# Mutations in a minibinder against a MarR family regulator

The target was a MarR family transcriptional regulator from Bacillales.

Target sequence: MGAWGTGLYDDDTTCDVRDEFLEYFLAGHTAEEATKAILAEYEEEFSLDEDLEVLSLVYIGLAGIQIKKKCLLDHVRQTTIACIDKGADLELWEEAEKKDYQERKEILLQFKQKLIAYK

Starting binder sequence: QPLEFSPAFYAFLRIERLVDNDDLSDVLLEVMKKMVQDGELYTAEEAEKQFAKLDELVAEGKISAEEAEKTKAYILELVRLYNEYIEAKKAEQQ

Computed backbone of the complex, before any changes:
């Protein structure tokens, strides 16, 4: 429960993923190379079947920075949409106030629409 | 895995979180890429080239004059941190 707000980059995981992507990108790696390295790191310990919330944050972090840098990978786009459809990290918000839960859900739905509309 | 987390890199990460405009973000990224690729002091001439790009973006209506001035200040801070880091590393090698 490391979130300090309902936004896409209001938690340590999405911020760490964004920072790491930028680090690889600045070092001259392609978006595909950076994404592969980051996903390998997280998927060593986590799976979408059992750790939807954690991997949803990883994919949201990747998708958001890739949109901003105009290099959104199709498999990141599709997997992030799938994560949102399965509930993303919303289970972690079930004990939050109803207003915050609904706000997070709406932010995720708006992000899904942004992913669908990409190019 | 880290690019040796220099003070300029940490400052860039914090600034990137504050900058929503894609054109501003692209300018900041270009500054950082040159630092990483060259490994040498970042010159005033290089900074002036980026300032000219920001001025052009204002003229094109893509950013405000206020955003341009704020971003110039960010660039100067990144340059200061980076150049101080490079000077310190060279002093350690003597």
């Amino acid at each position: 429960m490391g979130a300090w707000g309902t936004g896409l980059y209001d938690d340590d995981t999405t911020c760490d993923v964004r920072d790491e992507f930028l680090e690889y990108f600045l070092a001259g790696h392609t978006a595909e190379e950076a994404t592969k390295a980051i996903l390998a790191e997280y998927e060593e310990e986590f799976s979408l079947d059992e750790d939807l919330e954690v991997l949803s944050l990883v994919y949201i972090g990747l998708a958001g920075i890739q949109i901003k840098k105009k290099c959104l990978l199709d498999h990141v786009r599709q997997t992030t949409i799938a994560c949102i459809d399965k509930g993303a990290d919303l289970e972690l918000w079930e004990e939050a106030e109803k207003k915050d839960y609904q706000e997070r859900k709406e932010i995720l739905l708006q992000f899904k629409q942004k992913l669908i509309a990409y190019k | 895995q880290p690019l040796e987390f220099s003070p300029a890199f940490y400052a860039f990460l914090r600034i990137e979180r504050l900058v929503d405009n894609d054109d501003l973000s692209d300018v900041l990224l270009e500054v950082m890429k040159k630092m990483v690729q060259d490994g040498e002091l970042y010159t005033a001439e290089e900074a002036e080239k980026q300032f000219a790009k920001l001025d052009e973006l204002v003229a094109e209506g893509k950013i405000s004059a206020e955003e341009a001035e704020k971003t110039k200040a960010y660039i100067l801070e990144l340059v200061r941190l980076y150049n101080e880091y490079i000077e310190a590393k060279k002093a350690e090698q003597q």

All structures here were predicted, and every statement about binding was drawn from them rather than from measurement.

## The N-terminal loop and the helices facing target L22 and L26

The first candidate, Q1->S + L3->I, was about as likely to bind as the starting design, by the model. Neither loop residue had made a steady contact, and the new S1 and I3 only grazed target E23 and L26, respectively. Elsewhere, binder R17 traded its salt bridge with target D19 for one with target D10, and binder F12 left target L26. The starting design remained the current lead.

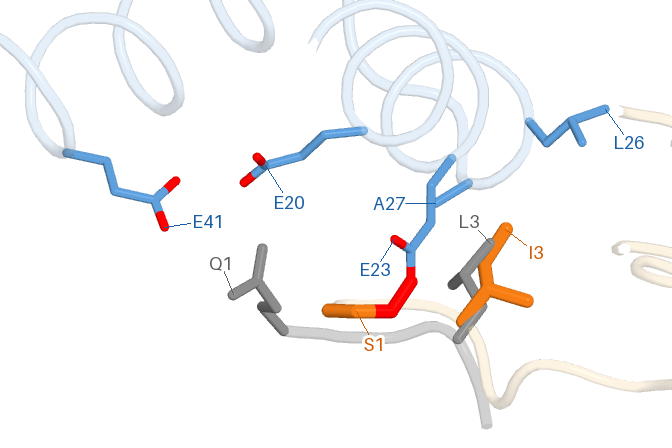
Q1->S + L3->I near target E23, L26 and A27, with old side chains in gray, new ones in orange and target residues in blue. Each close-up shows one of several predicted models, with close polar atoms joined by dashes; the text counts only contacts that most of the models share.

F5->G + L29->F was computed to be favorable and became the current lead. Glycine removed the loop's contact from F5 to target E23. In helix 2, L29 had rested against target L26 and K69, and phenylalanine kept both while also reaching target F25. The larger ring plausibly covered this hydrophobic patch more fully, although the two mutations were not tested apart.

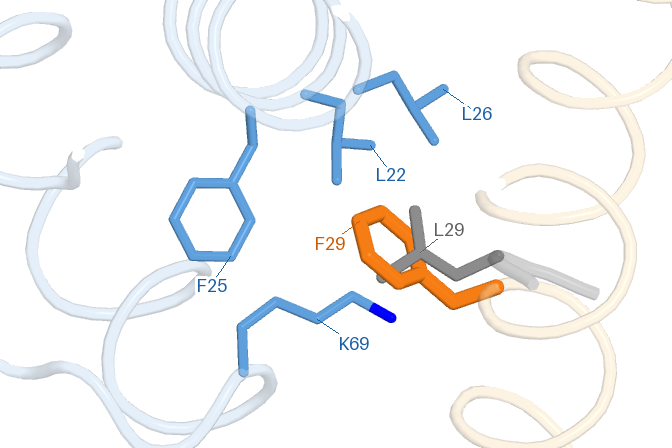
L29->F with target L22, F25, L26 and K69.

With F9->Y + E16->D, both in helix 1, the design was much less likely to bind, by the model. F9 had packed against target E23 and L26, and E16 had formed salt bridges with target K68 and K69. The mutations added a hydroxyl to a packed ring and shortened an acidic side chain, but no reliable complex was predicted to show which mattered.

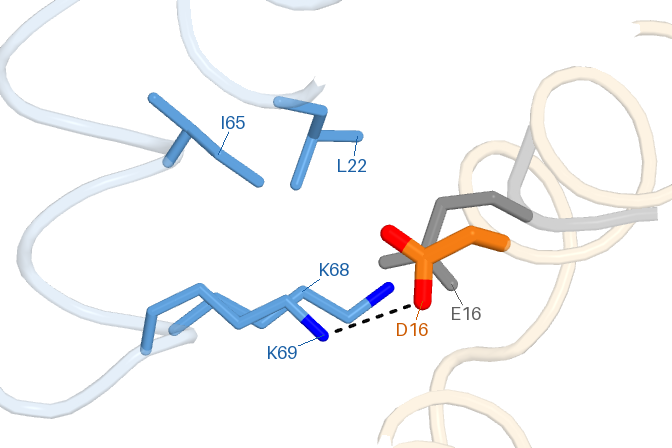
E16->D beside target L22, I65, K68 and K69.

L13->I + R17->Y was computed to be unfavorable. In the current lead, these helix 1 residues lay against target D19, with R17 forming a salt bridge to it and also contacting target C15 and R18. The candidate's placement on the target was uncertain. Loss of the positive charge was one possible cause, and a branched isoleucine less suited to a helix was another.

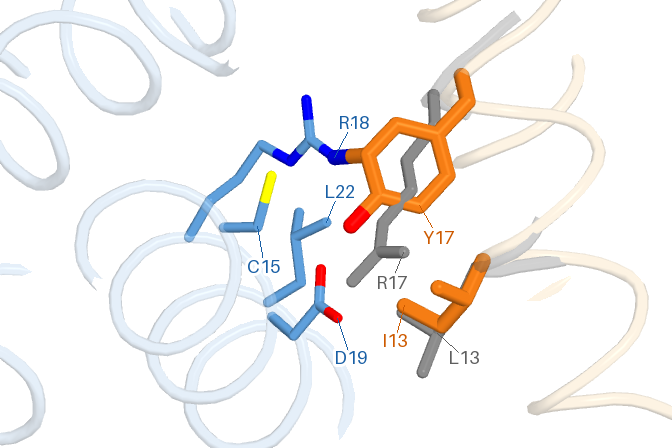
L13->I + R17->Y with target C15, R18, D19 and L22.

## The edges of the site near target K70 and A27

L3->I + D22->V + E30->D was computed to be neutral and was not kept. In helix 2, D22 had only brushed target K68, whereas valine settled against target K70. Binder positions 3 and 30 had no steady contact before or after, so the added packing came without any clear predicted benefit.

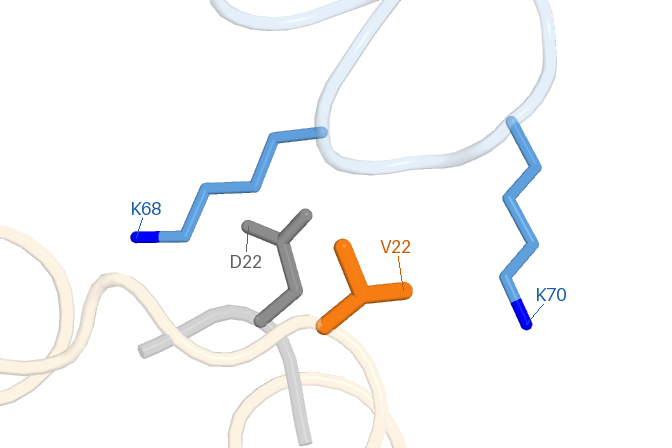
D22->V next to target K68 and K70.

E4->L + D20->E + D22->V made the design more likely to bind, by the model, and all three mutations passed into the current lead. Binder E4 had placed a negative charge close to target E23. Leucine removed that pairing and packed against target E23 and A27. The new E20 made only a glancing contact with target K68, and V22 again met target K70. Since V22 had also appeared in the preceding neutral candidate, replacing repulsion with nonpolar packing at position 4 was a reasonable explanation, though it was not isolated.

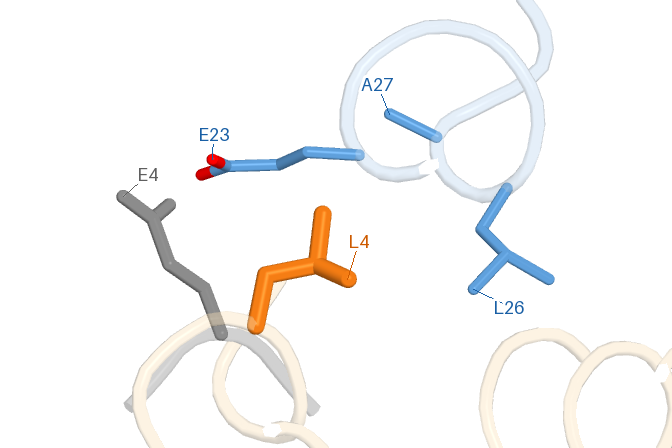
E4->L with target E23, L26 and A27.

## The aromatic residues and the contacts at target K68

F9->N + F12->M was computed to be strongly unfavorable. Both helix 1 rings had lain against target L26, with F9 also meeting target E23, and the candidate had no dependable bound structure. A small polar amide and a flexible methionine probably could not replace the broad nonpolar surface of the rings.

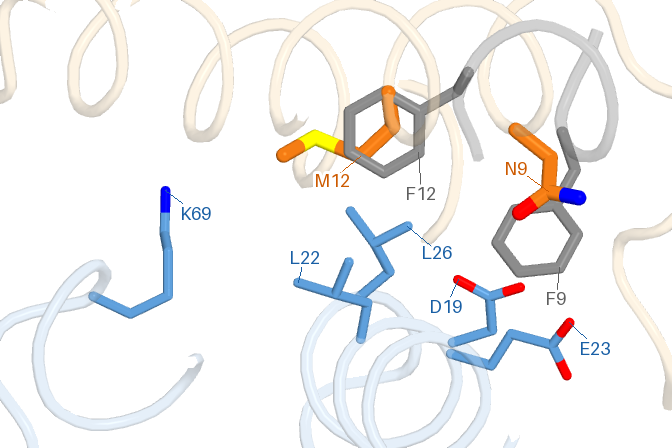
F9->N + F12->M near target L22, E23 and L26.

The candidate F9->N + V22->W + K33->W was far less likely to bind, by the model. It removed the F9 ring from target E23 and L26 and put bulky tryptophans into helix 2, where V22 had contacted target K70 and K33 had skimmed target L26. Its new contacts could not be assigned with confidence. The recurrence of F9->N made that mutation a suspect, but crowding by either tryptophan was also possible.

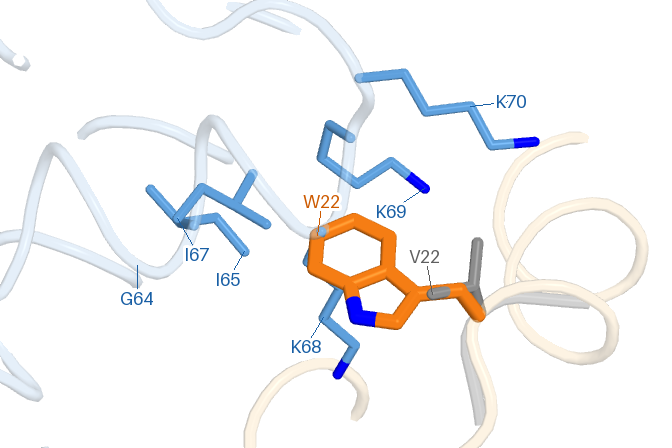
V22->W laid onto the earlier design's pose, near target I67, K68, K69 and K70.

V19->K + F29->I was computed to be highly unfavorable. Binder V19, in the loop after helix 1, had made a backbone hydrogen bond to target K68, and F29 had covered target F25, L26 and K69. No trustworthy arrangement emerged for the candidate. Lysine may have been repelled by the target's run of lysines, and isoleucine may have lacked the ring's reach.

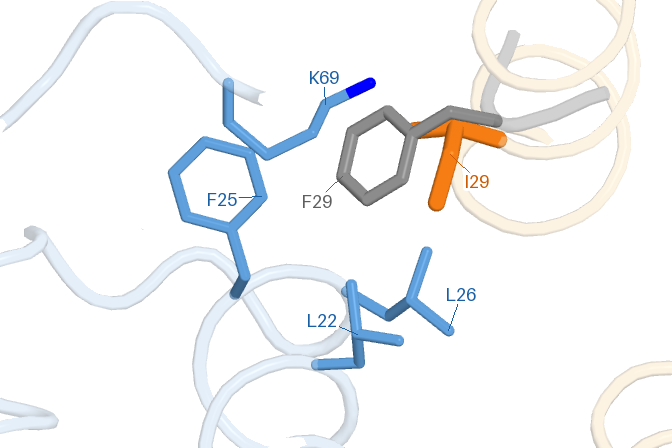
F29->I with target L22, F25, L26 and K69.

By the model, E16->D + V19->H left the design much less likely to bind. Both positions kept their backbone hydrogen bonds to target K68, and binder D16 kept the salt bridge to it. However, the packing of E16 against target L22 and K68 disappeared, as did a salt bridge from binder D26 to target K69. These modest changes did not fully explain so large a decline.

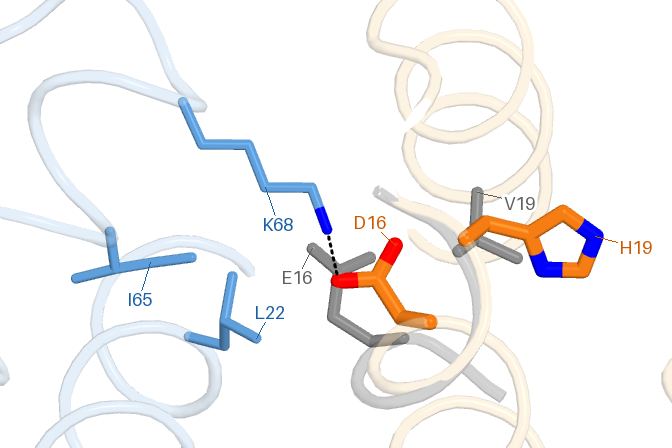
E16->D + V19->H beside target L22, I65 and K68.

## The rim around target L26 and the lysine patch

K33->L + Y82->H was computed to be favorable, and this candidate became the current lead. Where K33 had scarcely reached target L26, leucine packed against it, and binder L4 gained a contact with the same residue. Position 82, in helix 4, made no steady target contact in either form. The contacts suggested a more complete nonpolar enclosure of target L26, without excluding an indirect effect of H82.

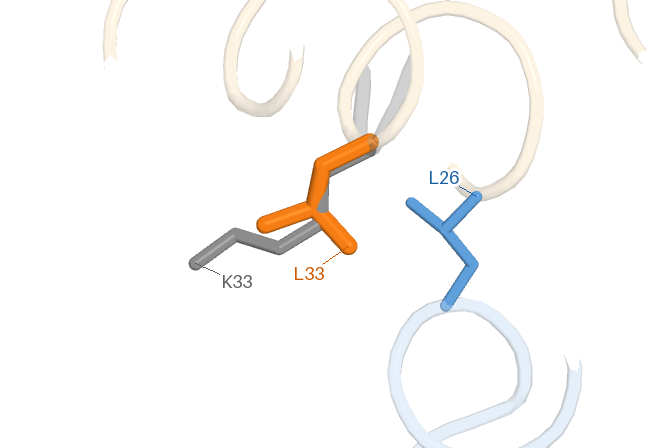
K33->L next to target L26.

A design carrying L4->V + D26->Q + L33->S was much less likely to bind, by the model. Binder L4 had contacted target L26 and A27, but the shorter valine met only target E23. Binder D26 had formed salt bridges with target K69 and K70, whereas neutral glutamine just grazed K69. Serine at position 33 kept little contact with target L26. Nonpolar packing and charge pairing were thus reduced together, and their shares could not be separated.

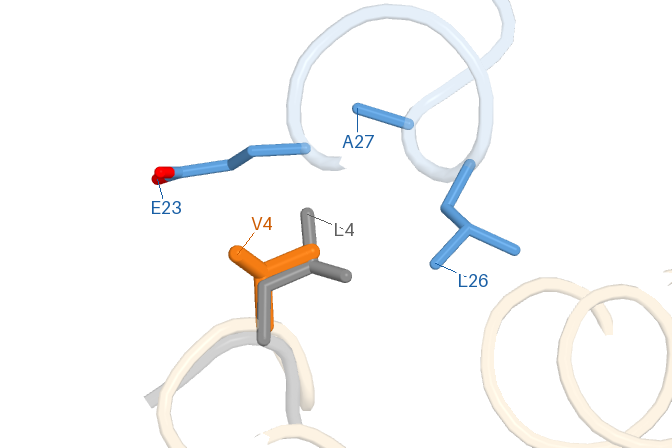
L4->V with target E23, L26 and A27.

E20->G + V22->Y was computed to be strongly unfavorable. Binder V22 had packed against target K68 and K70, while tyrosine lay against target I67 and K68 and hydrogen bonded to target K114. Position 20 stayed marginal, but binder E16 lost its backbone hydrogen bond to target K68. The large ring or a more flexible glycine loop may have disturbed the local fit despite the new contacts.

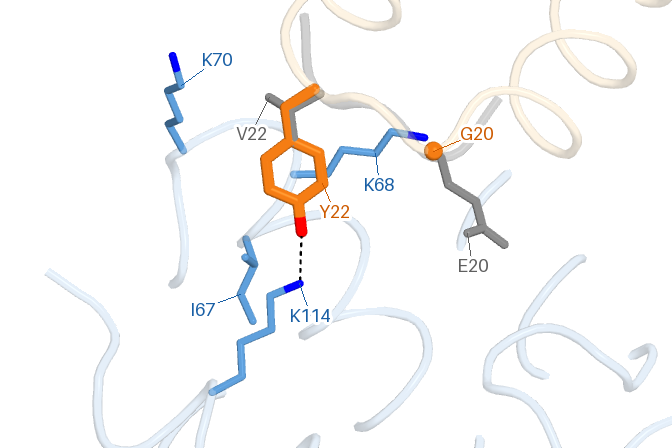
E20->G + V22->Y near target I67, K68, K70 and K114.

## Helix 1 and its neighbors along the target helix

The pair L13->F + L33->V made binding far less likely, by the model. Phenylalanine contacted target D19 and L22, just as L13 had, while valine largely withdrew from target L26. Binder L4 lost target L26 and A27, and binder R17 left target C15 while gaining polar contacts with target Y9 and D10. Thinner coverage of target L26 was a plausible cause, whether it arose from the smaller valine or from a shift imposed by the ring.

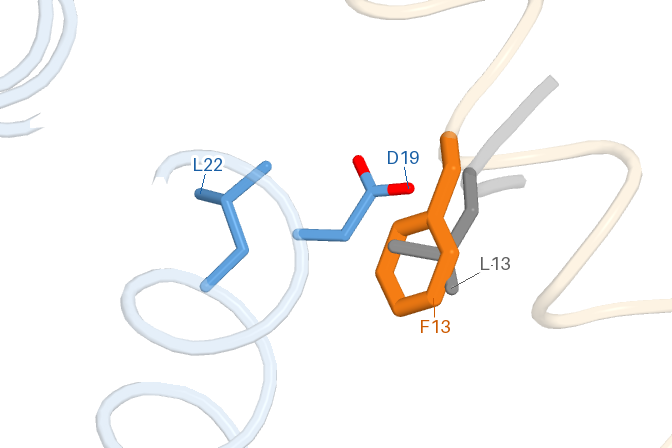
L13->F with target D19 and L22.

R17->W + E20->D was computed to be very unfavorable. Binder R17 had lain along target C15 and R18 and paired with target D19, whereas binder E20 had hardly touched target K68. The model could not place the candidate reliably. Because earlier leads had carried aspartate at position 20, the loss of arginine was the likelier cause.

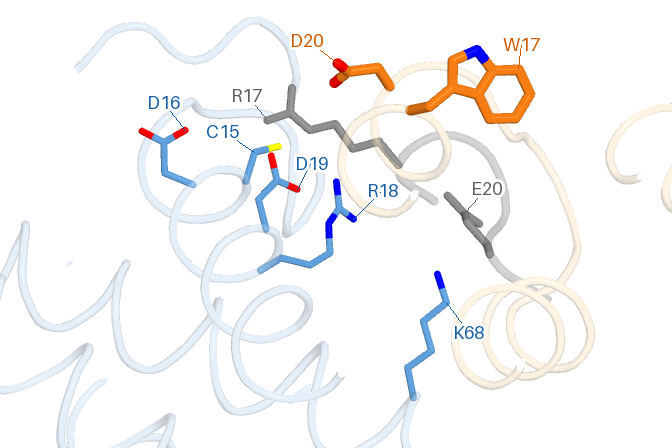
R17->W + E20->D laid onto the earlier design's pose, near target C15, R18, D19 and K68.

With R17->V + M32->Q, the design was much less likely to bind, by the model. Valine could not supply the salt bridge to target D19, and glutamine put a polar amide where M32 of helix 2 had packed against target L26. The bound geometry was again uncertain. Every replacement of binder R17 had accompanied a decline, suggesting that it was useful despite the nearby positive charge of target R18, although it was never changed alone.

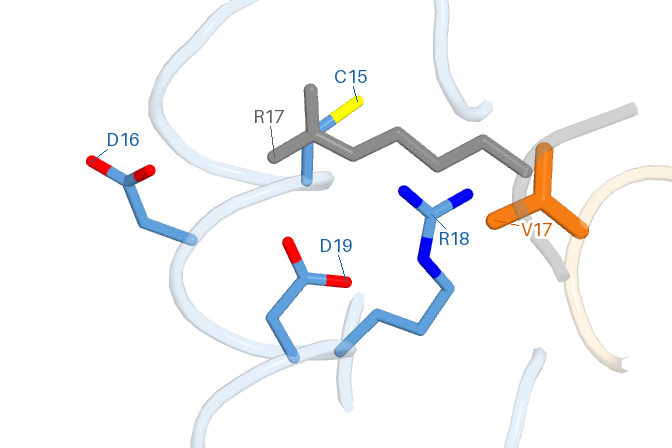
R17->V with target C15, D16, R18 and D19.

F12->N + F29->W was computed to be highly unfavorable. Binder F12 had contacted target L26, and F29 had fitted among target L22, F25, L26 and K69. With no convincing complex to inspect, the explanation remained tentative: asparagine offered little nonpolar surface, and tryptophan may have been too large for the space that phenylalanine occupied.

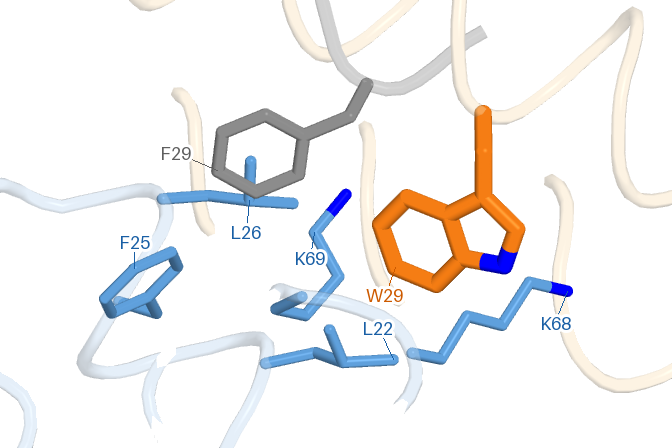
F29->W among target L22, F25, L26, K68 and K69.

E16->D + L18->E left the design about as likely to bind as the current lead, by the model, and was not kept. Aspartate lost the contact with target L22, retained the salt bridge and backbone hydrogen bond to target K68, and added a salt bridge to target R18. Binder position 18 had no steady contact in either form, and binder S25 lost its contact with target K68. Aspartate was therefore tolerable here, hinting that F9->Y and V19->H had contributed to the earlier declines, although the backgrounds differed.

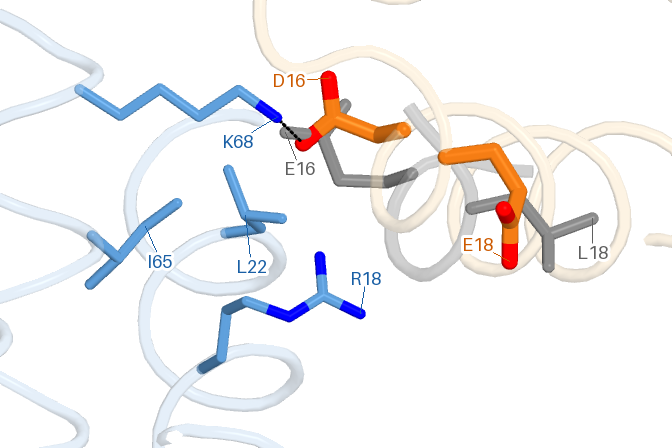
E16->D + L18->E near target R18, L22, I65 and K68.

## The interface as a whole

The best design was the lead established by K33->L + Y82->H. Relative to the start it carried E4->L + F5->G + D20->E + D22->V + L29->F + K33->L + Y82->H. It was far more likely to bind, by the model, and its interface was predicted with confidence.

Final binder sequence: QPLLGSPAFYAFLRIERLVENVDLSDVLFEVMLKMVQDGELYTAEEAEKQFAKLDELVAEGKISAEEAEKTKAYILELVRLHNEYIEAKKAEQQ

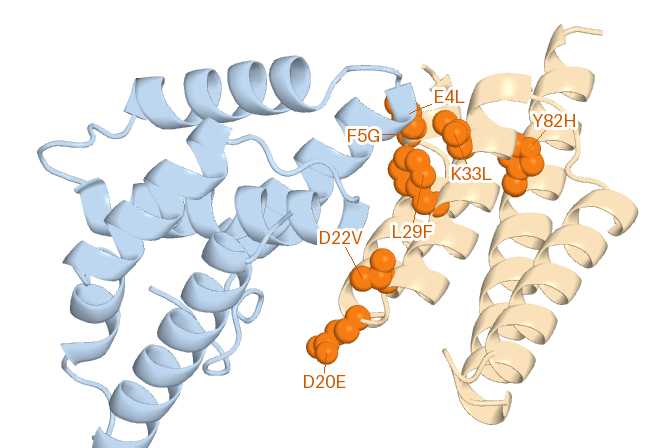
The whole final complex, with the target in pale blue, the binder in pale orange and side chains that differ from the start as orange spheres.

The predictions favored a binder that surrounded target L26 with nonpolar side chains: L4 from the N-terminal loop, F9 and F12 from helix 1, and F29, M32 and L33 from helix 2. The preferred designs had phenylalanine at position 29, where it also reached target L22, F25 and K69, and leucine at positions 4 and 33. Binder L13 extended the packing toward target D19 and L22.

Around this center, the predictions favored complementary charges. Binder R17 paired with target D19, an acid at binder position 16 with target K68, and binder D26 with target K69 and K70. Backbone hydrogen bonds tied binder positions 16 and 19 to target K68, and a compact valine at position 22 lay against target K68 and K70.

The predictions argued against polar or smaller residues in the cluster around target L26, an acid at binder position 4 beside target E23, and removal of the charges at binder positions 17 and 26. Candidates with large aromatics at positions 13 or 22, tryptophan at 29, or lysine or histidine at 19 also fared poorly. Because every candidate combined mutations, these preferences were better supported as an overall pattern than as rules for any single residue.